# Tuning a nanobody against a thioesterase-like domain

The target was a fluoroacetyl-CoA-specific thioesterase-like domain-containing protein.

Target sequence: MAPGLKGQKQTLVCEHNVAGHVGKFSTPSMIQLMEQASSIGVADQLEEGQVSVGIEVNIRHLAAADIGATIVAHAELVEVDRNRLTFNVVAYDADKKIGEGTHKRAIITPRG

Starting nanobody, numbered sequentially: EVQLLESGGGEVQPGGSLRLSCAASGFTVSTSIMSWYRQAPGKQREWVSTITNSGVIRYAESVKGRFTISRDNAKNTLYLQMSSLRAEDTAVYYCAKLNYNGGVLDLDEGFYWGQGTLVTVKP

Predicted complex (target, then binder):
Amino acid sequence: MAPGLKGQKQTLVCEHNVAGHVGKFSTPSMIQLMEQASSIGVADQLEEGQVSVGIEVNIRHLAAADIGATIVAHAELVEVDRNRLTFNVVAYDADKKIGEGTHKRAIITPRG
Amino acid sequence: EVQLLESGGGEVQPGGSLRLSCAASGFTVSTSIMSWYRQAPGKQREWVSTITNSGVIRYAESVKGRFTISRDNAKNTLYLQMSSLRAEDTAVYYCAKLNYNGGVLDLDEGFYWGQGTLVTVKP
Repeated sequence: MAPGLKGQKQTLVCEHNVAGHVGKFSTPSMIQLMEQASSIGVADQLEEGQVSVGIEVNIRHLAAADIGATIVAHAELVEVDRNRLTFNVVAYDADKKIGEGTHKRAIITPRG
Repeated sequence: EVQLLESGGGEVQPGGSLRLSCAASGFTVSTSIMSWYRQAPGKQREWVSTITNSGVIRYAESVKGRFTISRDNAKNTLYLQMSSLRAEDTAVYYCAKLNYNGGVLDLDEGFYWGQGTLVTVKP
């Protein structure tokens, strides 16, 4: 497991992932997408039985996105500290950055 | 409160198929990290497959392409569809829920385990 691993995930903005009070892509949905991108980015490097779990989000939601937009989140692993992983995350609506920040995950090795 | 009840095990011929079920109570399967493990006689318990709360799915190399993990959120049930079964797949299969309360400090217990269901693939 080394810095430089990348993941991405996209979603369509629809009535199920907008903030009900404004009808725009919701902050929780953007954060979820960024988490998914991060988890995907390291999944193939996990040992058998291992999982990663989210332990920190530090995110700014910079811009709105309308129903019908395709949002792409990108994650890059930038720090590995024992079982702790730090990602830079960013989300885009086409060319427009709509969110950015950092996300931390921990690798868990379950015991029987 | 957390309970896992496996079913669907039995005897099967090589090349056959079985679907294992794990009925869950005391928690929500769709928001949990769920796994299948198995233990053959005289061997250590080994990981088979995991589905994460974010929908990421992984398989052990020995079962990839033959086994499919899935869940039914309405029934709060985890499944393992097994096909192209081999003698080496004979084992007690365990459903597992990650014991994780939102912090890494709770990791020493690992999983809540079901009682297991026996799968026997006849030679």

All structures and binding effects here were computed rather than measured, so they may be mistaken.

## CDR2 against the target's helix and sheet

With Val56→Asn, the nanobody's predicted affinity fell. Val56, in CDR2, had only grazed Ser39, Ile40 and Ala43 on a target helix, yet the mutant could not be placed reliably on the target. A polar amide probably suited this partly hydrophobic patch poorly. The starting sequence remained the working design.

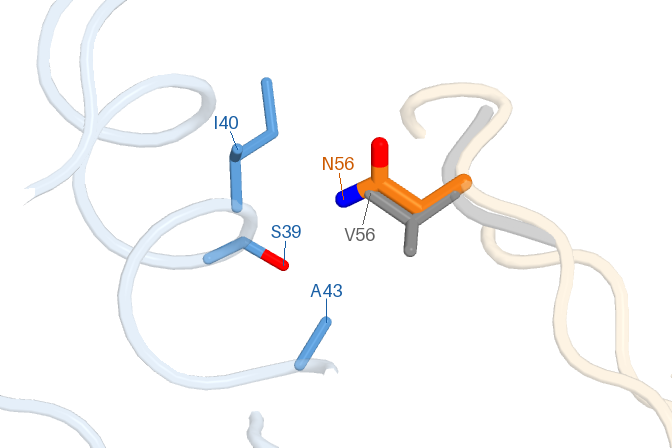
Val56→Asn laid onto the earlier pose, with the old side chain gray, the new one orange, and target Ser39, Ile40 and Ala43 blue. Throughout, dashed lines are the polar contacts of just the one model drawn; the text goes by what most predictions agree on, which may be fewer bonds.

The Ser54→Asp mutant was predicted to gain affinity. In CDR2, serine had brushed the target's Gln36 and Ser39, whereas aspartate hydrogen-bonded to Ser39 and formed a salt bridge with target Arg105. The carboxylate plausibly made better use of these polar neighbors. Farther away, binder Glu109 and Phe111 gained main-chain hydrogen bonds with target Arg111, so the benefit may not have been all local. Asp54 entered the working design.

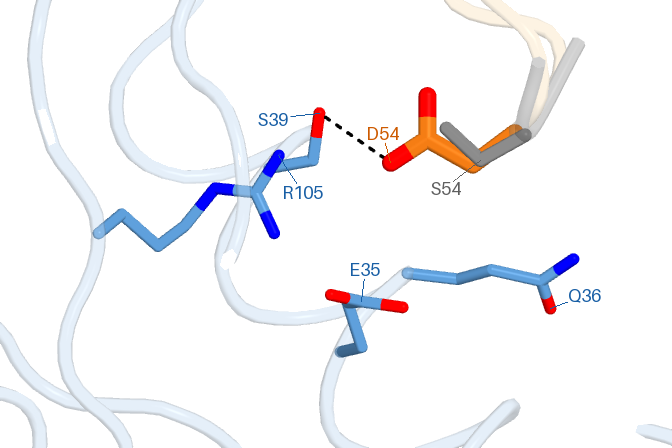
Ser54→Asp with target Glu35, Gln36, Ser39 and Arg105.

Modelled binding after Thr52→Leu was far worse than that of the working design. This CDR2 threonine had rested against Val51 on a target strand, and with leucine no dependable complex emerged. There was probably too little room for the longer side chain, and Thr52 stayed.

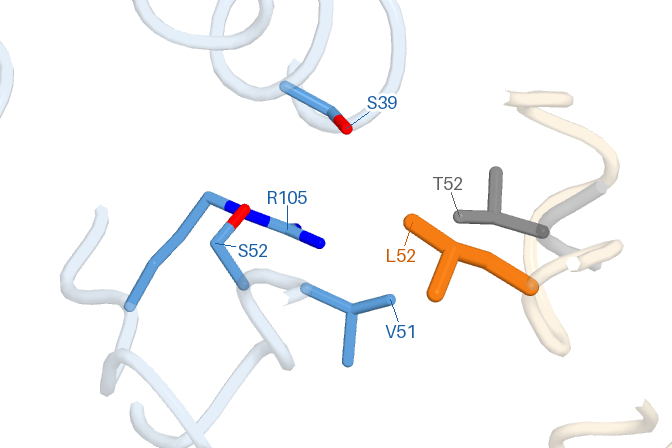
Thr52→Leu with target Ser39, Val51, Ser52 and Arg105.

## CDR3 at the target's tail

In the calculations, Phe111→Pro appeared to compromise binding severely. This CDR3 residue had laid its ring against target Pro110 while its backbone bonded to Arg111, and the mutant had no convincing binding mode. Proline lacks both the projecting hydrophobic group and the backbone NH, and it constrains the loop, any of which could have mattered. The swap was dropped.

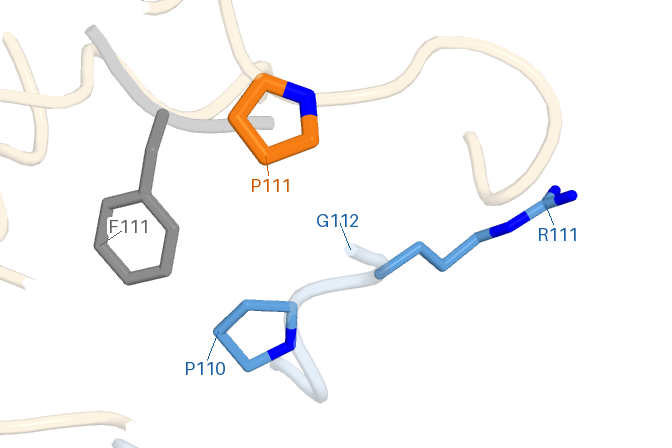
Phe111→Pro with target Pro110, Arg111 and Gly112.

## The ends of CDR2

Thr50→Arg seemed to diminish predicted affinity sharply. Thr50 had made only glancing contact with target Val51, and the mutant found no trustworthy pose. A long, charged side chain was presumably hard to accommodate beside that hydrophobic residue, so threonine was kept.

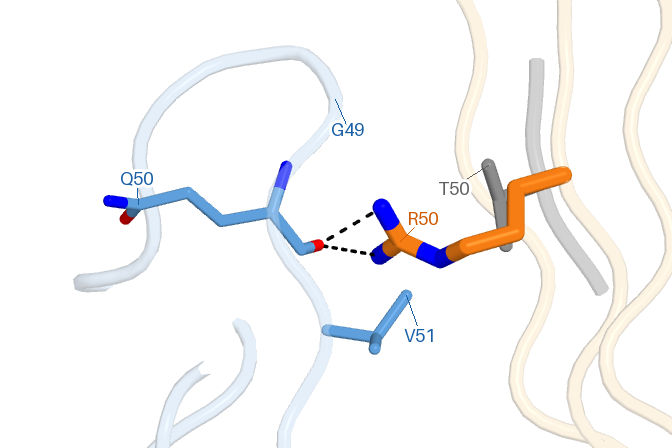
Thr50→Arg with target Gly49, Gln50 and Val51.

The Arg58→Tyr swap was expected to leave the nanobody a far weaker binder. Arg58 had hydrogen-bonded to the backbone of target Ala43, Leu46, Glu47 and Gln50, where the helix gives way to a loop, while leaning on Ala43 and Leu46. With tyrosine, the complex could not be modelled with confidence. Arginine can donate to several carbonyls at once, which a lone hydroxyl probably could not replace. Arg58 stayed.

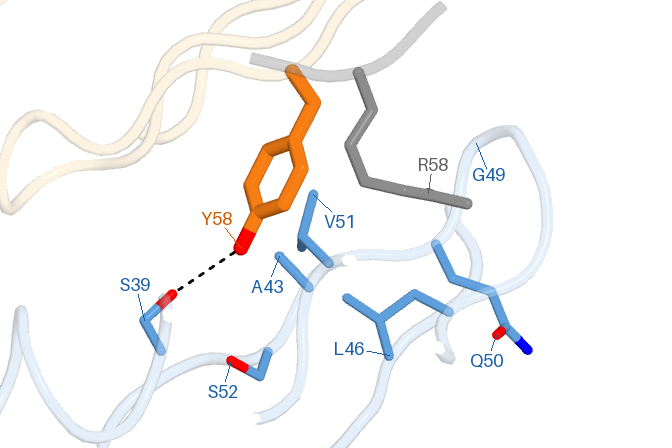
Arg58→Tyr with target residues including Ala43, Leu46 and Gln50.

## CDR3's hydrophobic contacts and CDR2's polar edge

With Leu98→Phe, computed affinity stayed about where it was. Both side chains at this CDR3 position met target Ile108 and Pro110. Elsewhere, binder Asp54 settled against target Ser39, but Tyr100 lost its contacts with target Val53 and Ile108, and Phe111 lost its backbone bond. The larger ring apparently fitted without net benefit, so Leu98 was retained.

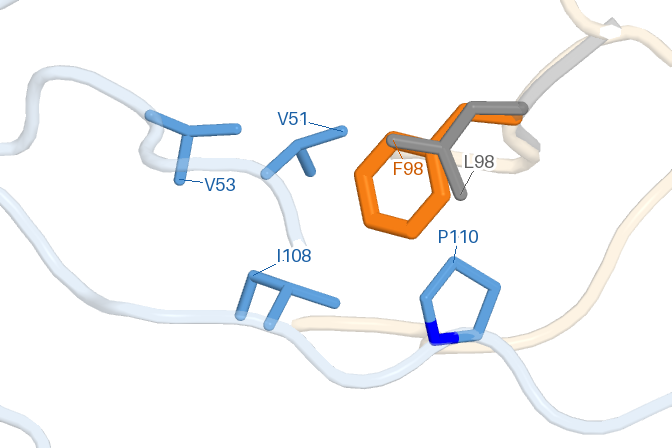
Leu98→Phe with target Val51, Val53, Ile108 and Pro110.

The Asp54→Tyr mutant was predicted to keep roughly the working design's affinity. It gave up the bonds to target Ser39 and Arg105, but lay along Gln32, Glu35 and Gln36 and hydrogen-bonded to Glu35. Binder Leu98 lost touch with target Ile108, and Phe111 again lost its backbone bond. The new contacts may have offset these losses, and Asp54 stayed.

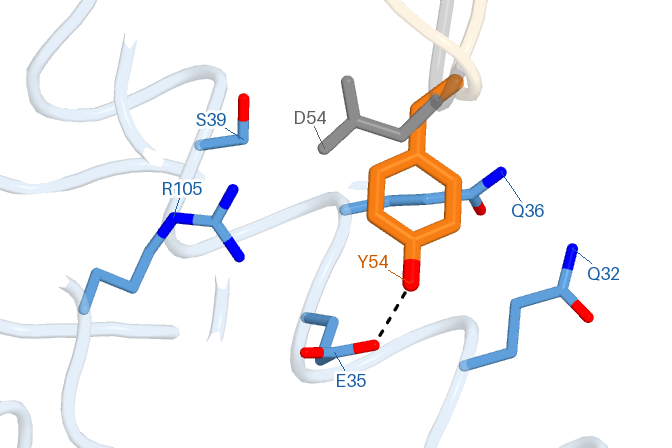
Asp54→Tyr with target Gln32, Glu35, Gln36, Ser39 and Arg105.

Predicted binding after Phe111→Gly was much worse than the working design's. Glycine removed the ring that had covered target Pro110, and no reliable pose remained. Since glycine still has a backbone NH, the likelier problems were lost hydrophobic contact and a floppier loop. The swap was discarded.

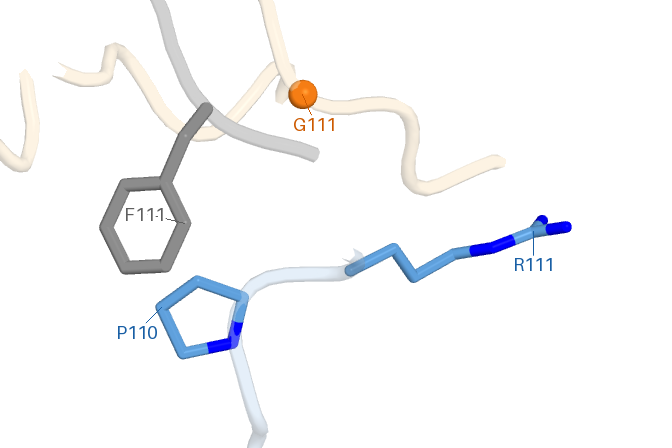
Phe111→Gly with target Pro110 and Arg111.

In the models, Asp54→Gln appeared to be neutral. Glutamine traded the bonds to target Ser39 and Arg105 for a hydrogen bond to Glu35 and contact with Glu35 and Gln36, while binder Phe111 lost its backbone bond. As with tyrosine, this suggested that a negative charge was optional if the side chain reached another polar partner. The working design kept aspartate.

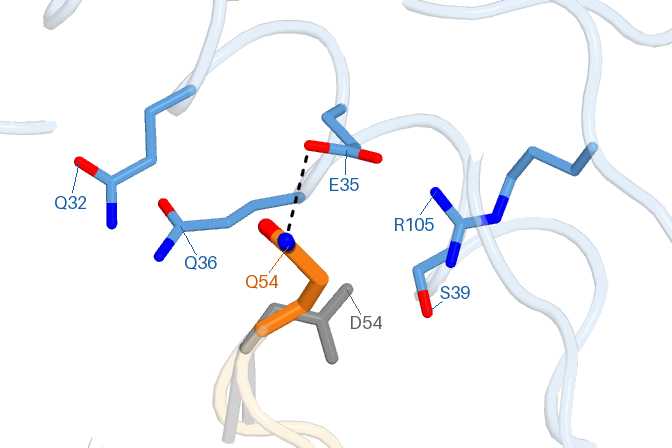
Asp54→Gln with target Gln32, Glu35, Gln36, Ser39 and Arg105.

## The helix face around target Ile40

Val56→Gly seemed to cut computed affinity drastically. In the working design, valine sat against target Ser39, and without that side chain the nanobody's placement became uncertain. Together with the asparagine mutant, this pointed to a need for nonpolar bulk, though glycine's flexibility may also have hurt. It was not carried forward.

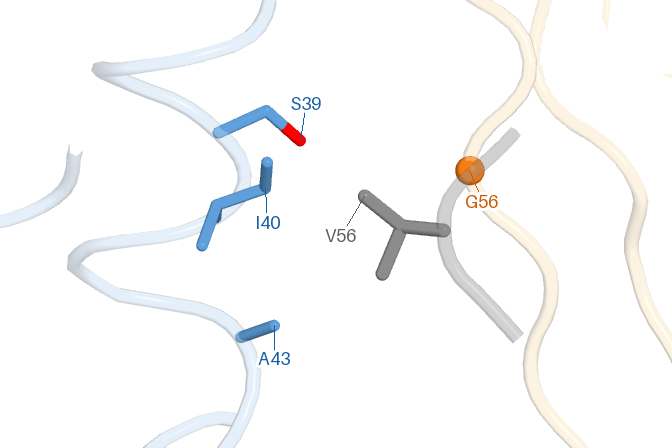
Val56→Gly with target Ser39, Ile40 and Ala43.

The Val56→Ile swap was expected to make the nanobody a stronger binder. Isoleucine held the contact with target Ser39 and extended to Ile40, although binder Phe111 lost its backbone bond to target Arg111. It keeps valine's β-branched shape and adds a carbon, which probably covered the helix face more fully. Ile56 joined Asp54 in the working design.

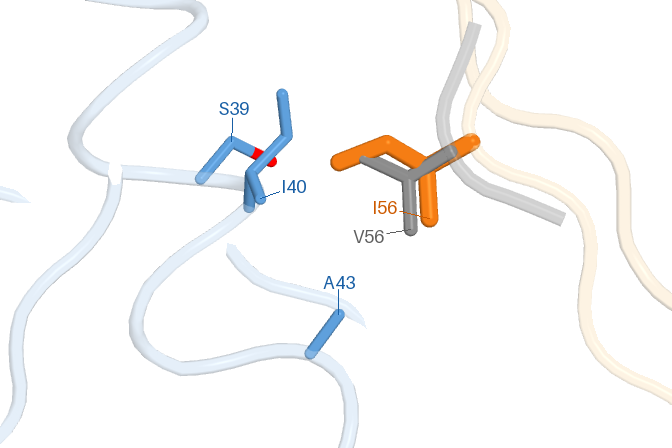
Val56→Ile with target Ser39, Ile40 and Ala43.

## Across the target's strands and the adjoining loop

With Tyr100→Asp, predicted affinity was essentially unchanged. This CDR3 tyrosine had touched target Val53 and Ile108 and hydrogen-bonded to the backbone of target Gly54, whereas aspartate made no lasting contact. The contacts did not explain why that loss cost so little. Tyr100 stayed.

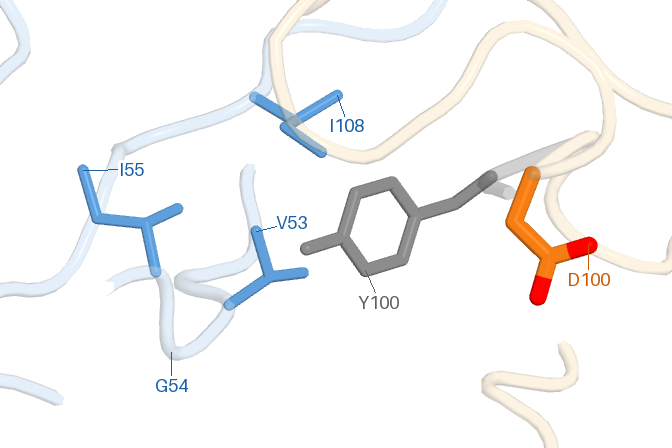
Tyr100→Asp with target Val53, Gly54, Ile55 and Ile108.

The Arg58→Tyr mutant, now made with Ile56 present, was again predicted to lose a great deal of affinity. Arginine had still been bonding to the backbone of target Ala43, Leu46, Glu47 and Gln50, and tyrosine once more gave no credible pose. Better helix contact apparently could not make up for that network, and the swap was rejected.

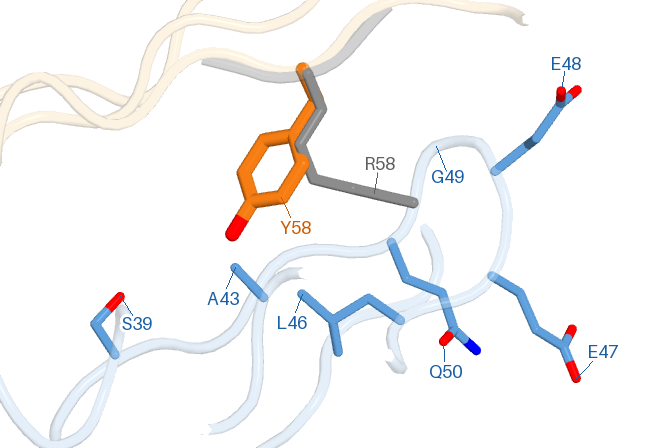
Arg58→Tyr laid onto the earlier pose, with target residues including Ala43, Leu46, Glu47 and Gln50.

Modelled binding after Leu107→Pro was on par with that of the working design. Leu107, in CDR3, had merely skimmed target Arg84, Ala106 and Ile108, and proline had no persistent partner. There was probably little to lose here, and the working design was unchanged.

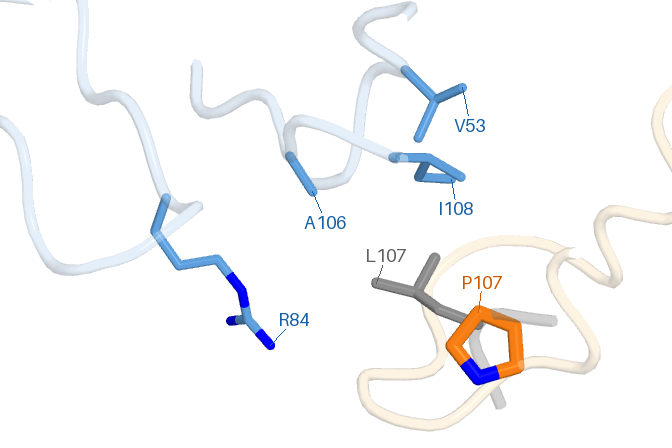
Leu107→Pro with target Val53, Arg84, Ala106 and Ile108.

According to the predictions, Ile33→Phe compromised binding badly. In CDR1, isoleucine had contacted target Val51, while phenylalanine reached Ser52 and Val53 as well. The wider contact did not account for the loss, though a rigid ring may have fitted awkwardly against the strand. Ile33 was kept.

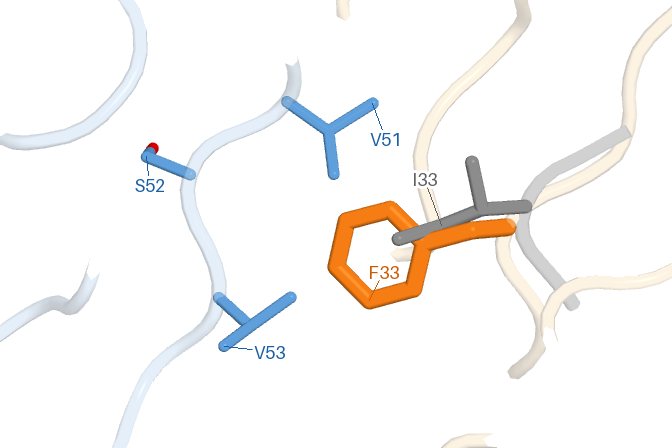
Ile33→Phe with target Val51, Ser52 and Val53.

## Around target Pro110 and Arg111

Phe111→Pro, repeated with Ile56 in place, again seemed to diminish predicted affinity greatly. Proline touched target Arg111 instead of Pro110, and distant contacts shifted. Binder Ile33 moved from target Val51 to Val53, while binder Thr50 and Thr52 met Val51. Ile56 lost target Ile40, and Arg58 lost its bond to target Ala43. Phe111 already lacked its backbone bond in this working design, so proline's missing NH was unlikely to be the whole explanation. The swap was dropped.

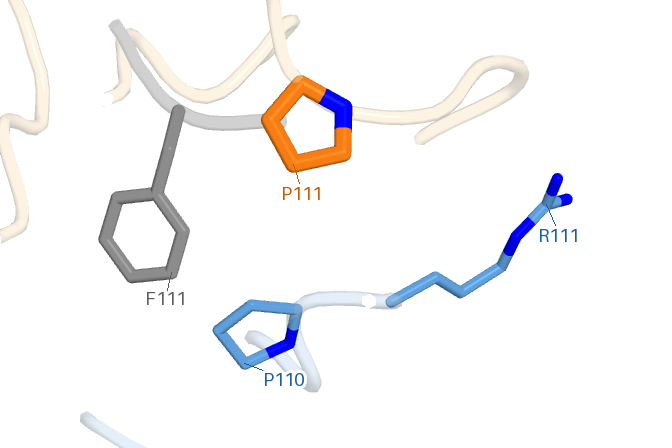
Phe111→Pro with target Pro110 and Arg111.

The Phe111→Leu swap was predicted to yield a stronger binder. Leucine nestled against both Pro110 and Arg111 of the target and restored the main-chain bond to Arg111. Binder Glu109 gained contact with target Thr109 and a hydrogen bond to its backbone, and Thr52 met target Val51. A smaller but still hydrophobic side chain may have let CDR3 lie closer along the tail. Leu111 entered the working design.

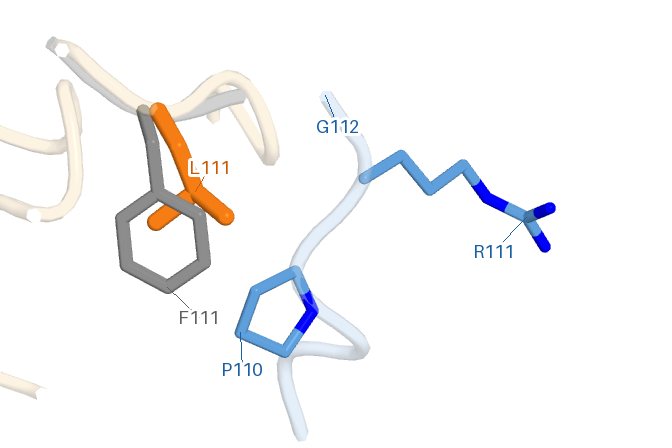
Phe111→Leu with target Pro110, Arg111 and Gly112.

## The rim of CDR2

With Asn53→Asp, computed affinity dropped. Neither residue made a steady contact with the target, but binder Glu109 lost its contact and hydrogen bond with target Thr109. Nothing in the local contacts explained this distant effect, and Asn53 stayed.

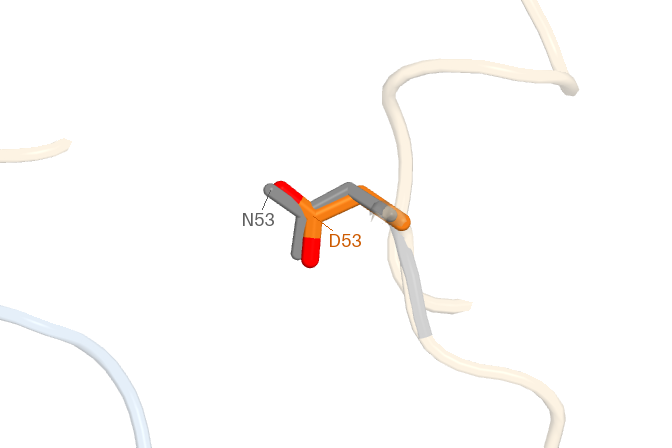
Asn53→Asp, with no target residue near enough to be drawn.

## What this target wanted from a binder

The best design overall combined Ser54→Asp, Val56→Ile and Phe111→Leu. Its predicted binding was far better than the starting nanobody's, with moderate confidence in the modelled interface.

Final sequence: EVQLLESGGGEVQPGGSLRLSCAASGFTVSTSIMSWYRQAPGKQREWVSTITNDGIIRYAESVKGRFTISRDNAKNTLYLQMSSLRAEDTAVYYCAKLNYNGGVLDLDEGLYWGQGTLVTVKP

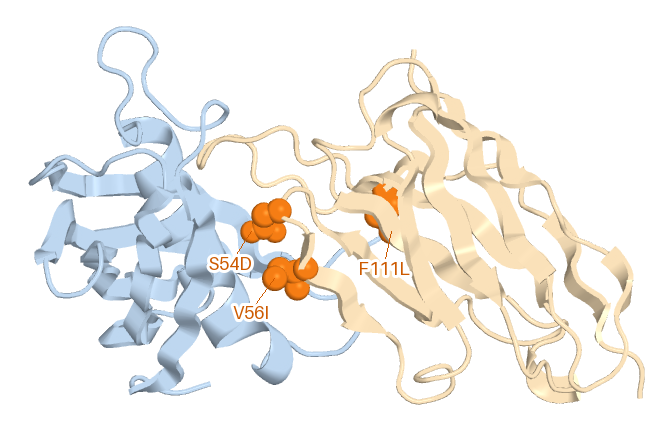
The final complex, with the target pale blue, the nanobody pale orange and the side chains changed from the start as orange spheres.

The predictions favored an interface held by CDR2 on one side and CDR3 on the other. In CDR2, that meant arginine at 58 to bond with the target backbone where the helix ends, and a branched hydrophobic residue at 56, best of all isoleucine, against target Ser39 and Ile40. Position 54 favored a hydrogen-bonding side chain longer than serine. Aspartate, tyrosine and glutamine did about equally well, and in the final model Asp54 kept its bond to target Ser39 without the salt bridge. In CDR3, position 111 favored a hydrophobic side chain against target Pro110, with leucine ahead of phenylalanine. Binder positions 98, 100 and 107 each tolerated the one swap tried.

The predictions argued against enlarging binder Ile33, Thr50 or Thr52 around target Val51. They also disfavored tyrosine at binder position 58, glycine or asparagine at 56, glycine or proline at 111, and aspartate at 53.